The target is a YfiR family protein from Salinivirga cyanobacteriivorans.

Target sequence: MVVKYFVFFIYFTILPGFTCAQVDEMTMKAIFIERFSRFIEWPADRQGDFFRIQVLGDKKLAQKFRKVYKKLEIKNKTVLIHEHEKVYNTDFRPHVVYITEKELISPLLKATEKKPVLVISEVPGGAREGAMINIYKKESTLKFEINERSMYNSNLYVSYRLKKAAQHIVDPVRKKK

Starting minibinder: MRRFDDDDFIRDLYFFKLASYLLKLENNGKKLTKEQIKKIYESFMKKYPEYFSPEDFEWLFEILFN

The two are predicted to dock like this:
């Protein structure tokens, strides 16, 4: 009797059909950054050994990005993640800055003016506030929008195909009030 | 100025579509097994065979679920 229950319990708990995969939103955001980078070229003085991402004020997201980027390079480079509470780090020289708070967008845009830094936000209306790419949730999935003026005014080369990808995948950029 | 191949662009576009579809299913309470995700990938592969391959599934799955 006891042996039969033990075998049944082991068989039931190790059946492959009961293991579910789960798509993680934070992992998806990390993957989106890698895919966005494919449409963007940084100038020659940014072609060092590392691809540098600063995540402003979100330690949990930064830790998740570190985990994902252990298995995923960007631009054939190892990714370094710097987390800082709410201040742009000029010594780190990020390729990408990722913002989760609306109040940080304007100061960051001023601090990165004419620098080859991709500014990505995850806030309502972030593209209208000047973020080059804003990731948002709609219809139970992630979508993204772009600010073409901010990209044009940057010191980055941005493929027009990134604009086309946004037009095919996400809603149009909301009008600025 | 860098030229981007049209096939590379279309592949990245359909990657965003696949990834967004999988996330939508998860967020709507669909708990998918690897086999079910593979069948979804195979349906994209049948529709867009030039941009999805069986070899790419394992790499893509590891990235999406790590």
């Amino acid at each position: 009797m006891v042996v039969k229950y033990f075998v049944f319990f082991i068989y039931f708990t190790i059946l492959p059909g009961f293991t579910c995969a789960q798509v993680d939103e934070m992992t998806m955001k990390a993957i989106f950054i890698e895919r966005f980078s494919r449409f963007i070229e940084w100038p020659a003085d940014r072609q060092g050994d590392f691809f540098r991402i600063q995540v402003l004020g979100d330690k949990k997201l930064a830790q998740k990005f570190r985990k994902v980027y252990k298995k995923l390079e960007i631009k054939n480079k190892t990714v370094l993640i710097h987390e800082h509470e709410k201040v742009y780090n000029t010594d780190f020289r990020p390729h990408v800055v990722y913002i989760t708070e609306k109040e940080l967008i304007s100061p960051l845009l001023k601090a990165t003016e004419k620098k080859p830094v991709l500014v990505i936000s995850e806030v309502p209306g972030g593209a209208r506030e000047g973020a080059m790419i804003n990731i948002y949730k709609k219809e139970s999935t992630l979508k993204f929008e772009i600010n073409e003026r901010s990209m044009y005014n940057s010191n980055l080369y941005v493929s027009y195909r990134l604009k086309k990808a946004a037009q095919h995948i996400v809603d149009p950029v909301r009008k600025k009030k | 100025m860098r030229r981007f191949d049209d096939d590379d662009f279309i592949r990245d576009l359909y990657f965003f579509k696949l990834a967004s579809y999988l996330l939508k299913l998860e967020n709507n309470g669909k708990k998918l097994t690897k086999e079910q995700i593979k069948k979804i990938y195979e349906s994209f592969m049948k529709k867009y065979p030039e941009y999805f391959s069986p070899e790419d599934f394992e790499w893509l799955f590891e990235i999406l679920f790590n």

All structures and binding outcomes here are computed predictions, not assay results.

## Variant 1: Leu23→Met/Ile63→Trp

The binder's Leu23, in helix 1, rests against target Val23, Glu25, Met28, Thr141 and Leu142, while its Ile63, in helix 3, meets target Ile31 and Leu72. The pair underperforms in silico, and the starting design remains the baseline, the best design so far. No reliable bound structure emerges, so neither swap can be singled out.

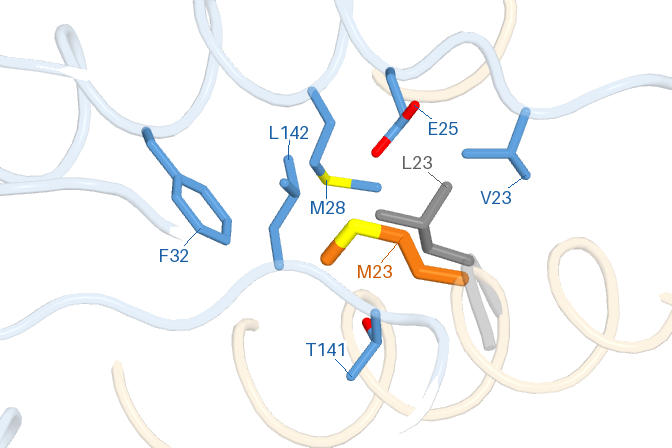
Leu23→Met, overlaid on the earlier pose near target Met28, Thr141 and Leu142, with the old side chain gray, the new one orange and target residues blue. Each close-up shows one of several predicted models, with close polar atoms joined by dashes; the discussion ignores those that don't recur across predictions.

## Variant 2: Leu22→Phe/Trp59→Phe

Binder Leu22 only grazes target Val23, and Trp59 in helix 3 brushes target Arg35 and Leu72. Predicted binding is essentially unchanged, so the baseline stays. Both phenylalanines remain marginal, suggesting that neither position contributes much in this pose.

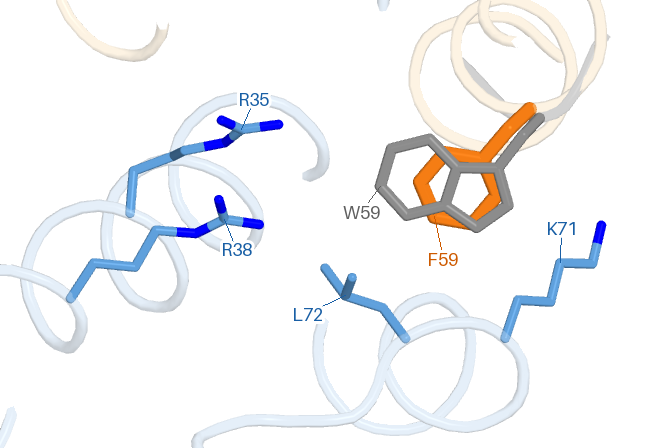
Trp59→Phe near target Arg35, Lys71 and Leu72.

## Variant 3: Glu26→Pro/Lys31→Arg

Glu26, late in binder helix 1, lies against target Gln22 and Val23; Lys31, in the following loop, touches target Cys20. This variant is predicted to bind worse and is dropped. Its placement on the target is uncertain. Proline lacks the backbone NH that a helix needs and may distort this one, though the swaps are not tested separately.

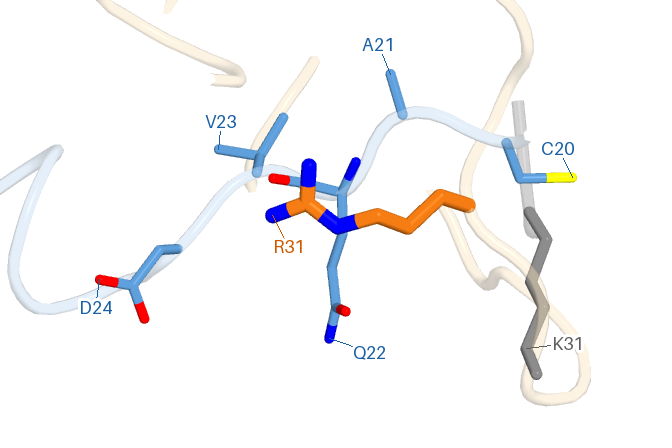
Lys31→Arg, overlaid on the earlier pose beside target Cys20, Ala21 and Gln22.

## Variant 4: Leu64→Phe

Leu64, near the end of binder helix 3, contacts target Ile31. The predicted effect is negative, and leucine stays. The model finds no dependable pose, so contacts cannot explain the loss.

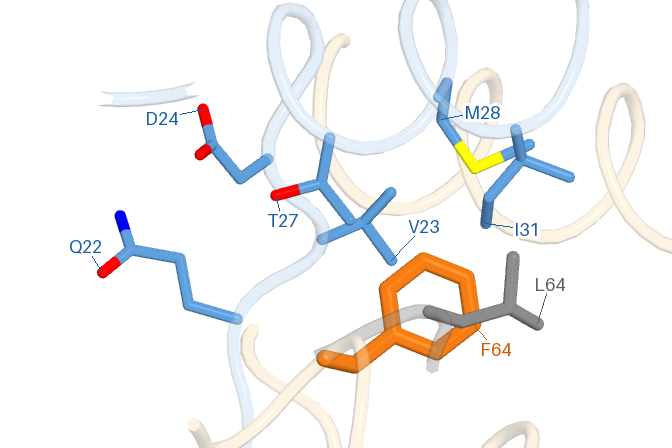
Leu64→Phe near target Thr27, Met28 and Ile31.

## Variant 5: Glu62→Tyr

In binder helix 3, Glu62 lies against target Lys71 and forms a salt bridge with it. The swap is expected to help, and becomes part of the baseline. Tyrosine gives up the charge pair but still leans on Lys71. Binder Ile63 gains a backbone hydrogen bond to that lysine, and binder Phe4 reaches target Glu41. An exposed salt bridge is often worth little, and a better-seated helix may outweigh it.

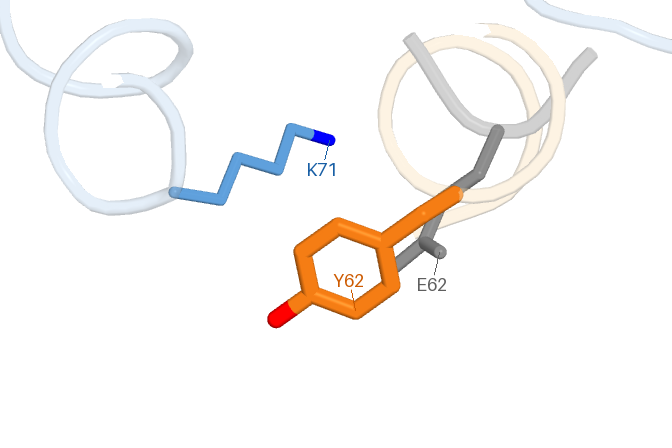
Glu62→Tyr beside target Lys71.

## Variant 6: Leu64→Phe

With Tyr62 in place, binder Leu64 touches target Val23 and shares a backbone hydrogen bond with Gln22. Predicted binding is stronger with phenylalanine, which is carried forward. The ring spreads over target Ala21, Val23, Thr27, Met28 and Ile31, and the backbone bond survives. Binder Asp56 gains a salt bridge to target Arg35, although Tyr62 leaves Lys71.

This same swap was unfavorable in variant 4. Tyr62 may have shifted helix 3 so that a larger side chain fits: a swap's value depends on its background.

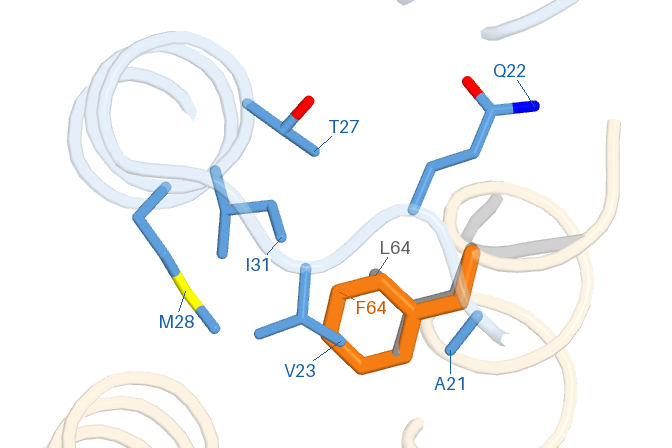
Leu64→Phe among target Val23, Thr27, Met28 and Ile31.

## Variant 7: Asp8→Glu/Ser20→Asn/Lys34→Met/Phe65→Glu

In binder helix 1, Asp8 has no lasting target contact, and Ser20 hydrogen-bonds to target Thr141 and the Leu142 backbone. Lys34 in helix 2 skims target Thr19, and Phe65 in helix 3 covers Thr19, Cys20 and Ala21. The variant outperforms the baseline in silico and replaces it.

Asn20 keeps the Leu142 bond and rests on Thr141, while both new glutamates stay clear of the target. Met34 touches target Ala21 and pairs backbone to backbone with Thr19, as binder Glu35 now does with target Gly17. Helix 2 seems to take over this stretch from Phe65, but no single swap can be credited.

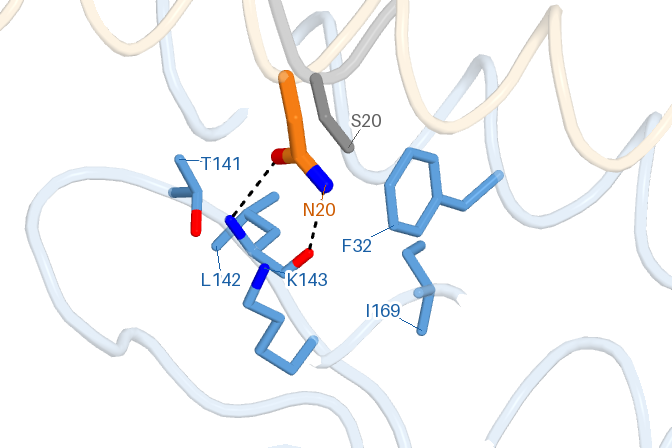
Ser20→Asn beside target Phe32, Thr141 and Leu142.

## Variant 8: Asp5→Ser/Phe15→Ile

Binder loop residue Asp5 hardly reaches target Arg161, whereas Phe15 in helix 1 lies across target Ile31 and Arg35. The predicted effect is neutral, and neither swap is kept. Ser5 stays peripheral, and Ile15 holds Arg35 but loses Ile31. New contacts, from binder Asp12 to target Arg35 and Asn20 to target Leu142, may compensate.

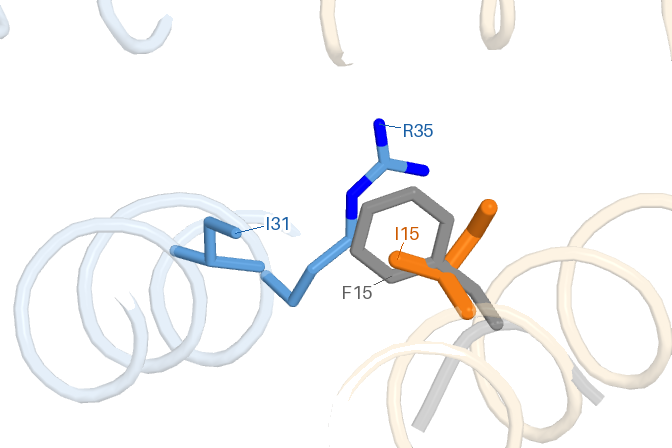
Phe15→Ile beside target Ile31 and Arg35.

## Variant 9: Phe16→Tyr/Lys24→Glu

Phe16, in binder helix 1, sits in a largely hydrophobic pocket of target Phe32, Arg35, Phe36, Phe144 and Ile169. Binder Lys24 touches target Thr141. Predicted binding is weaker, so the baseline stands. Glu24 still meets Thr141, but Tyr16 loses Phe36 and Ile169, and binder Asp12 loses its salt bridge to target Arg38. The pocket may dislike a hydroxyl, though the charge reversal at 24 could also matter.

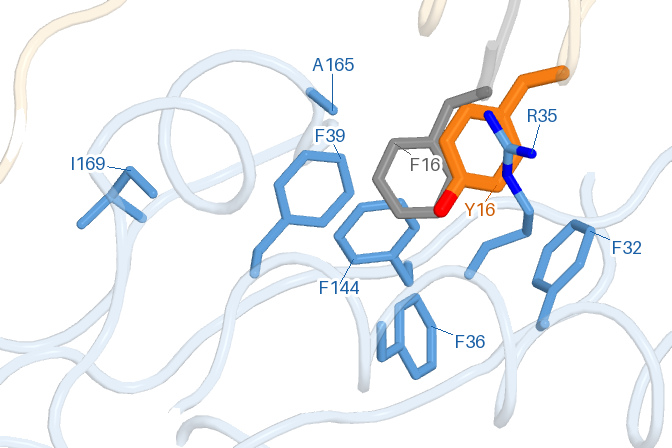
Phe16→Tyr among target Phe32, Phe36, Phe144 and Ile169.

## Variant 10: Phe44→Trp/Trp59→Leu

Phe44 in binder helix 2 makes no consistent target contact; Trp59 now lies on target Ile31, Glu34 and Leu72. The variant is predicted to bind about equally well and is not adopted. Trp44 also stays off the interface. Leu59 retains only Leu72, but binder Leu60 picks up Ile31, perhaps covering for the missing ring.

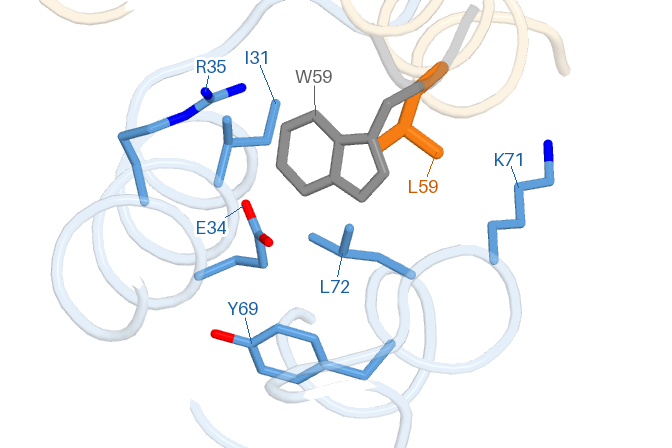
Trp59→Leu near target Ile31, Glu34 and Leu72.

## Variant 11: Leu23→Gln/Trp59→His

Binder Leu23 contacts target Asp24, Glu25, Met28, Thr141 and Leu142, and Trp59 spans target Ile31, Glu34 and Leu72. The pair underperforms by a wide margin in silico and is discarded.

Gln23 keeps only Met28 and hydrogen-bonds to the target's Val23 backbone. His59 keeps Leu72 and bonds to the Lys71 backbone. These polar bonds apparently fail to repay the lost packing. Position 59 has tolerated smaller nonpolar residues, which casts suspicion on Gln23 without clearing histidine.

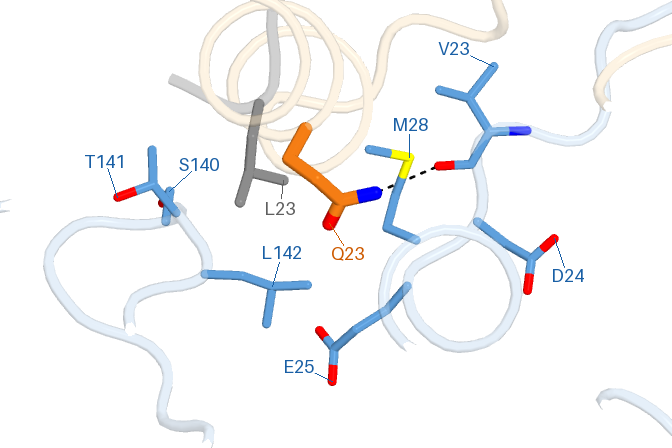
Leu23→Gln near target Val23, Met28, Thr141 and Leu142.

## Variant 12: Leu23→Trp/Tyr62→Lys

Binder Leu23 again starts between target Asp24, Glu25 and Met28 on one side and Thr141 and Leu142 on the other. Tyr62 here touches target Lys71 and Leu72. The predicted effect is positive, and both swaps enter the baseline.

Trp23 keeps all of leucine's partners and adds target Val23, Lys137 and Ser140, while Lys62 retains only Leu72. Binder Trp59 also gains contacts with target Tyr69 and Glu73. The broad indole, bridging a target helix and strand, is a plausible source of the gain, though it is not tested alone.

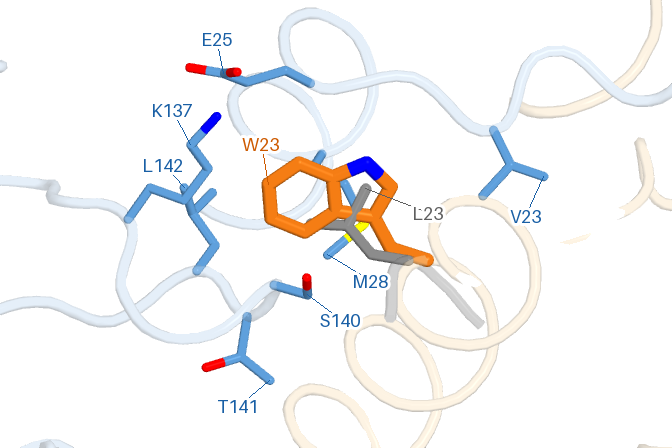
Leu23→Trp among target Val23, Met28, Lys137, Ser140 and Leu142.

## Variant 13: Leu13→Val/Leu32→Thr

Leu13 in binder helix 1 touches target His168, and loop residue Leu32 shares a backbone hydrogen bond with target Ala21. Predicted binding is much weaker, and both leucines stay. Both contacts persist, so they do not explain the drop. Elsewhere, binder Phe9 trades target Phe39 for His168, and binder Asn66 loses a bond to target Gln22. The smaller, β-branched side chains might unsettle the binder's own fold.

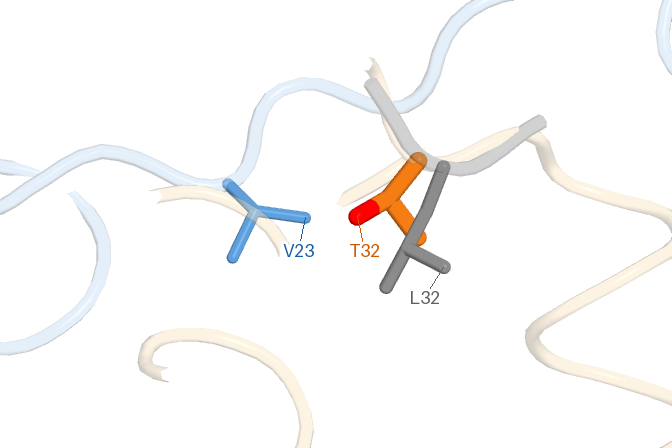
Leu32→Thr near target Val23.

## Variant 14: Phe9→Asp/Phe16→Met

In binder helix 1, Phe9 contacts target Phe39, Arg161, Lys164 and Ala165. Phe16 occupies the pocket of target Phe32, Arg35, Phe36, Phe39, Phe144 and Ile169. This variant is predicted to bind better and becomes the baseline.

Asp9 keeps Phe39 and Arg161 and hydrogen-bonds to target Ser159; its negative charge may suit this basic neighborhood. Met16, flexible and still nonpolar, retains Phe32, Arg35 and Phe36. Both touch less of the target than the rings did, but binder Phe4 now settles onto target Phe39, Ile40 and Val158. That rearrangement may explain the gain, which belongs to the swaps jointly.

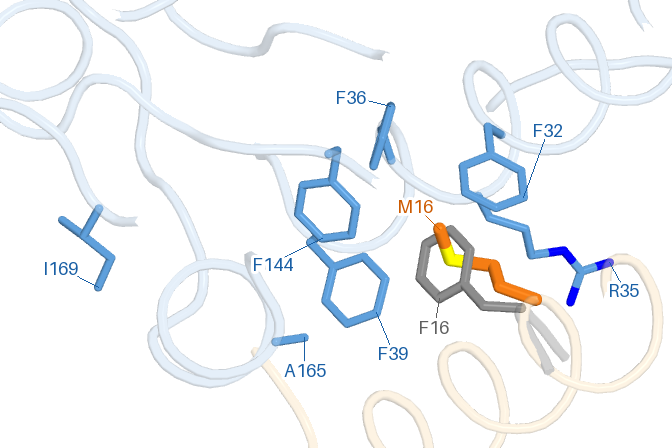
Phe16→Met among target Phe32, Arg35, Phe36 and Phe144.

## Variant 15: Asp6→Glu

Asp6, at the start of binder helix 1, forms a salt bridge with target Arg161. Predicted binding holds about level, and aspartate is retained. Glutamate preserves the bridge and adds some packing against the arginine, suggesting that side-chain length matters little here.

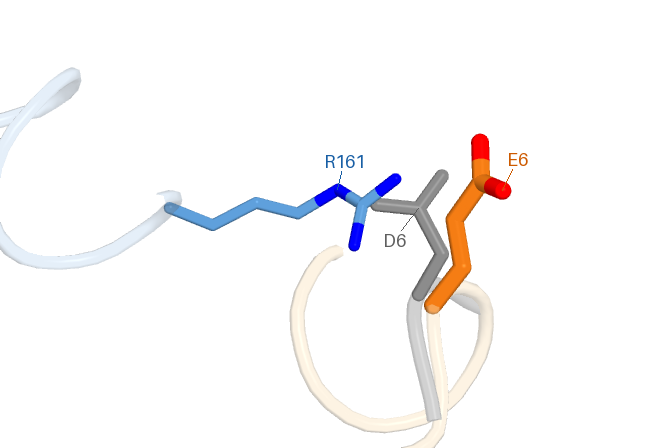
Asp6→Glu beside target Arg161.

## Variant 16: Phe15→Val

Binder Phe15 still lies across target Ile31 and Arg35. The swap is expected to hurt and is not kept. Val15 reaches only Arg35; binder Phe4 also loses target Val158, and binder Ile63 loses target Thr27 and Ala30. Isoleucine, paired with Ser5, gave up Ile31 with no net cost, so that contact alone is an unlikely explanation. Valine may simply be too small to keep the binder seated as before.

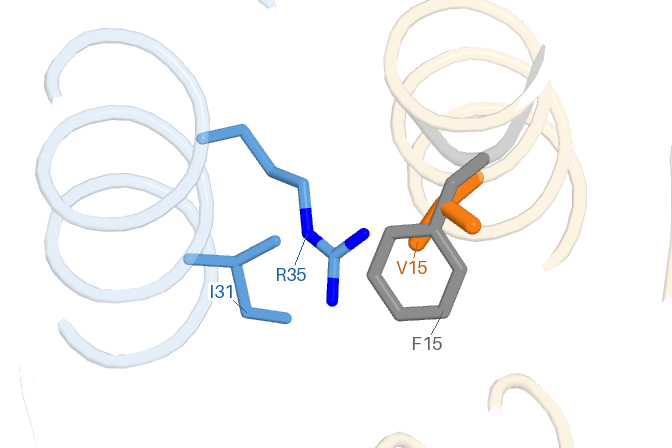
Phe15→Val beside target Ile31 and Arg35.

## What the target asks of a binder

The best design is variant 14, which builds on the swaps of variants 5, 6, 7 and 12. It is predicted to bind far better than the start, with a confidently modelled interface.

Final minibinder: MRRFDDDEDIRDLYFMKLANYLWKLENNGKKLTMEQIKKIYESFMKKYPEYFSPEDFEWLFKIFEN

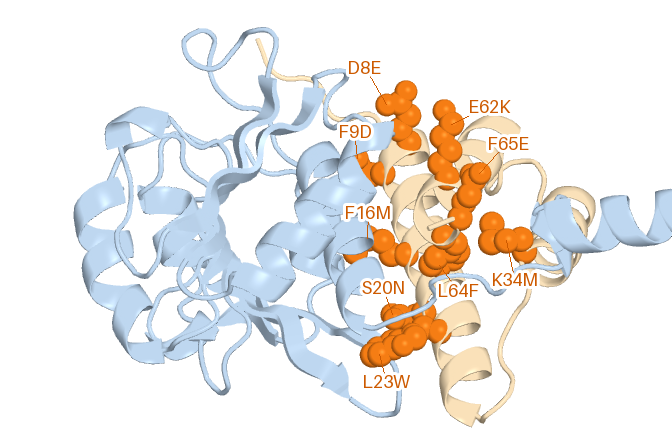
The whole final complex, with the target pale blue, the binder pale orange and side chains that differ from the start as orange spheres.

The predictions favor a nonpolar face on binder helix 1: a large ring at 23 between target Met28 and Leu142, a bulky residue at 15 over Ile31 and Arg35, and methionine or phenylalanine at 16 against Phe32 and Phe36. Acidic binder residues at 6, 9 and 12 face the basic patch of target Arg161, Arg35 and Arg38, with binder Phe4 packed on target Phe39 nearby. Binder Asn20 bonds to the target's Leu142 backbone.

In helix 3, the favored design covers target Thr27 and Ile31 with Ile63 and Phe64, the latter helpful only after Glu62 was replaced. Binder positions 32, 34, 35 and 64 hold the target's Gly17 to Gln22 stretch through backbone hydrogen bonds. Positions 22 and 44 seem tolerant, as does 59 toward nonpolar residues.

The predictions argue against valine at 15. Less certainly, since these swaps came in pairs, they also disfavor polar replacements at 16, 23 and 59, proline at 26, tryptophan at 63, and trimming the leucines at 13 and 32.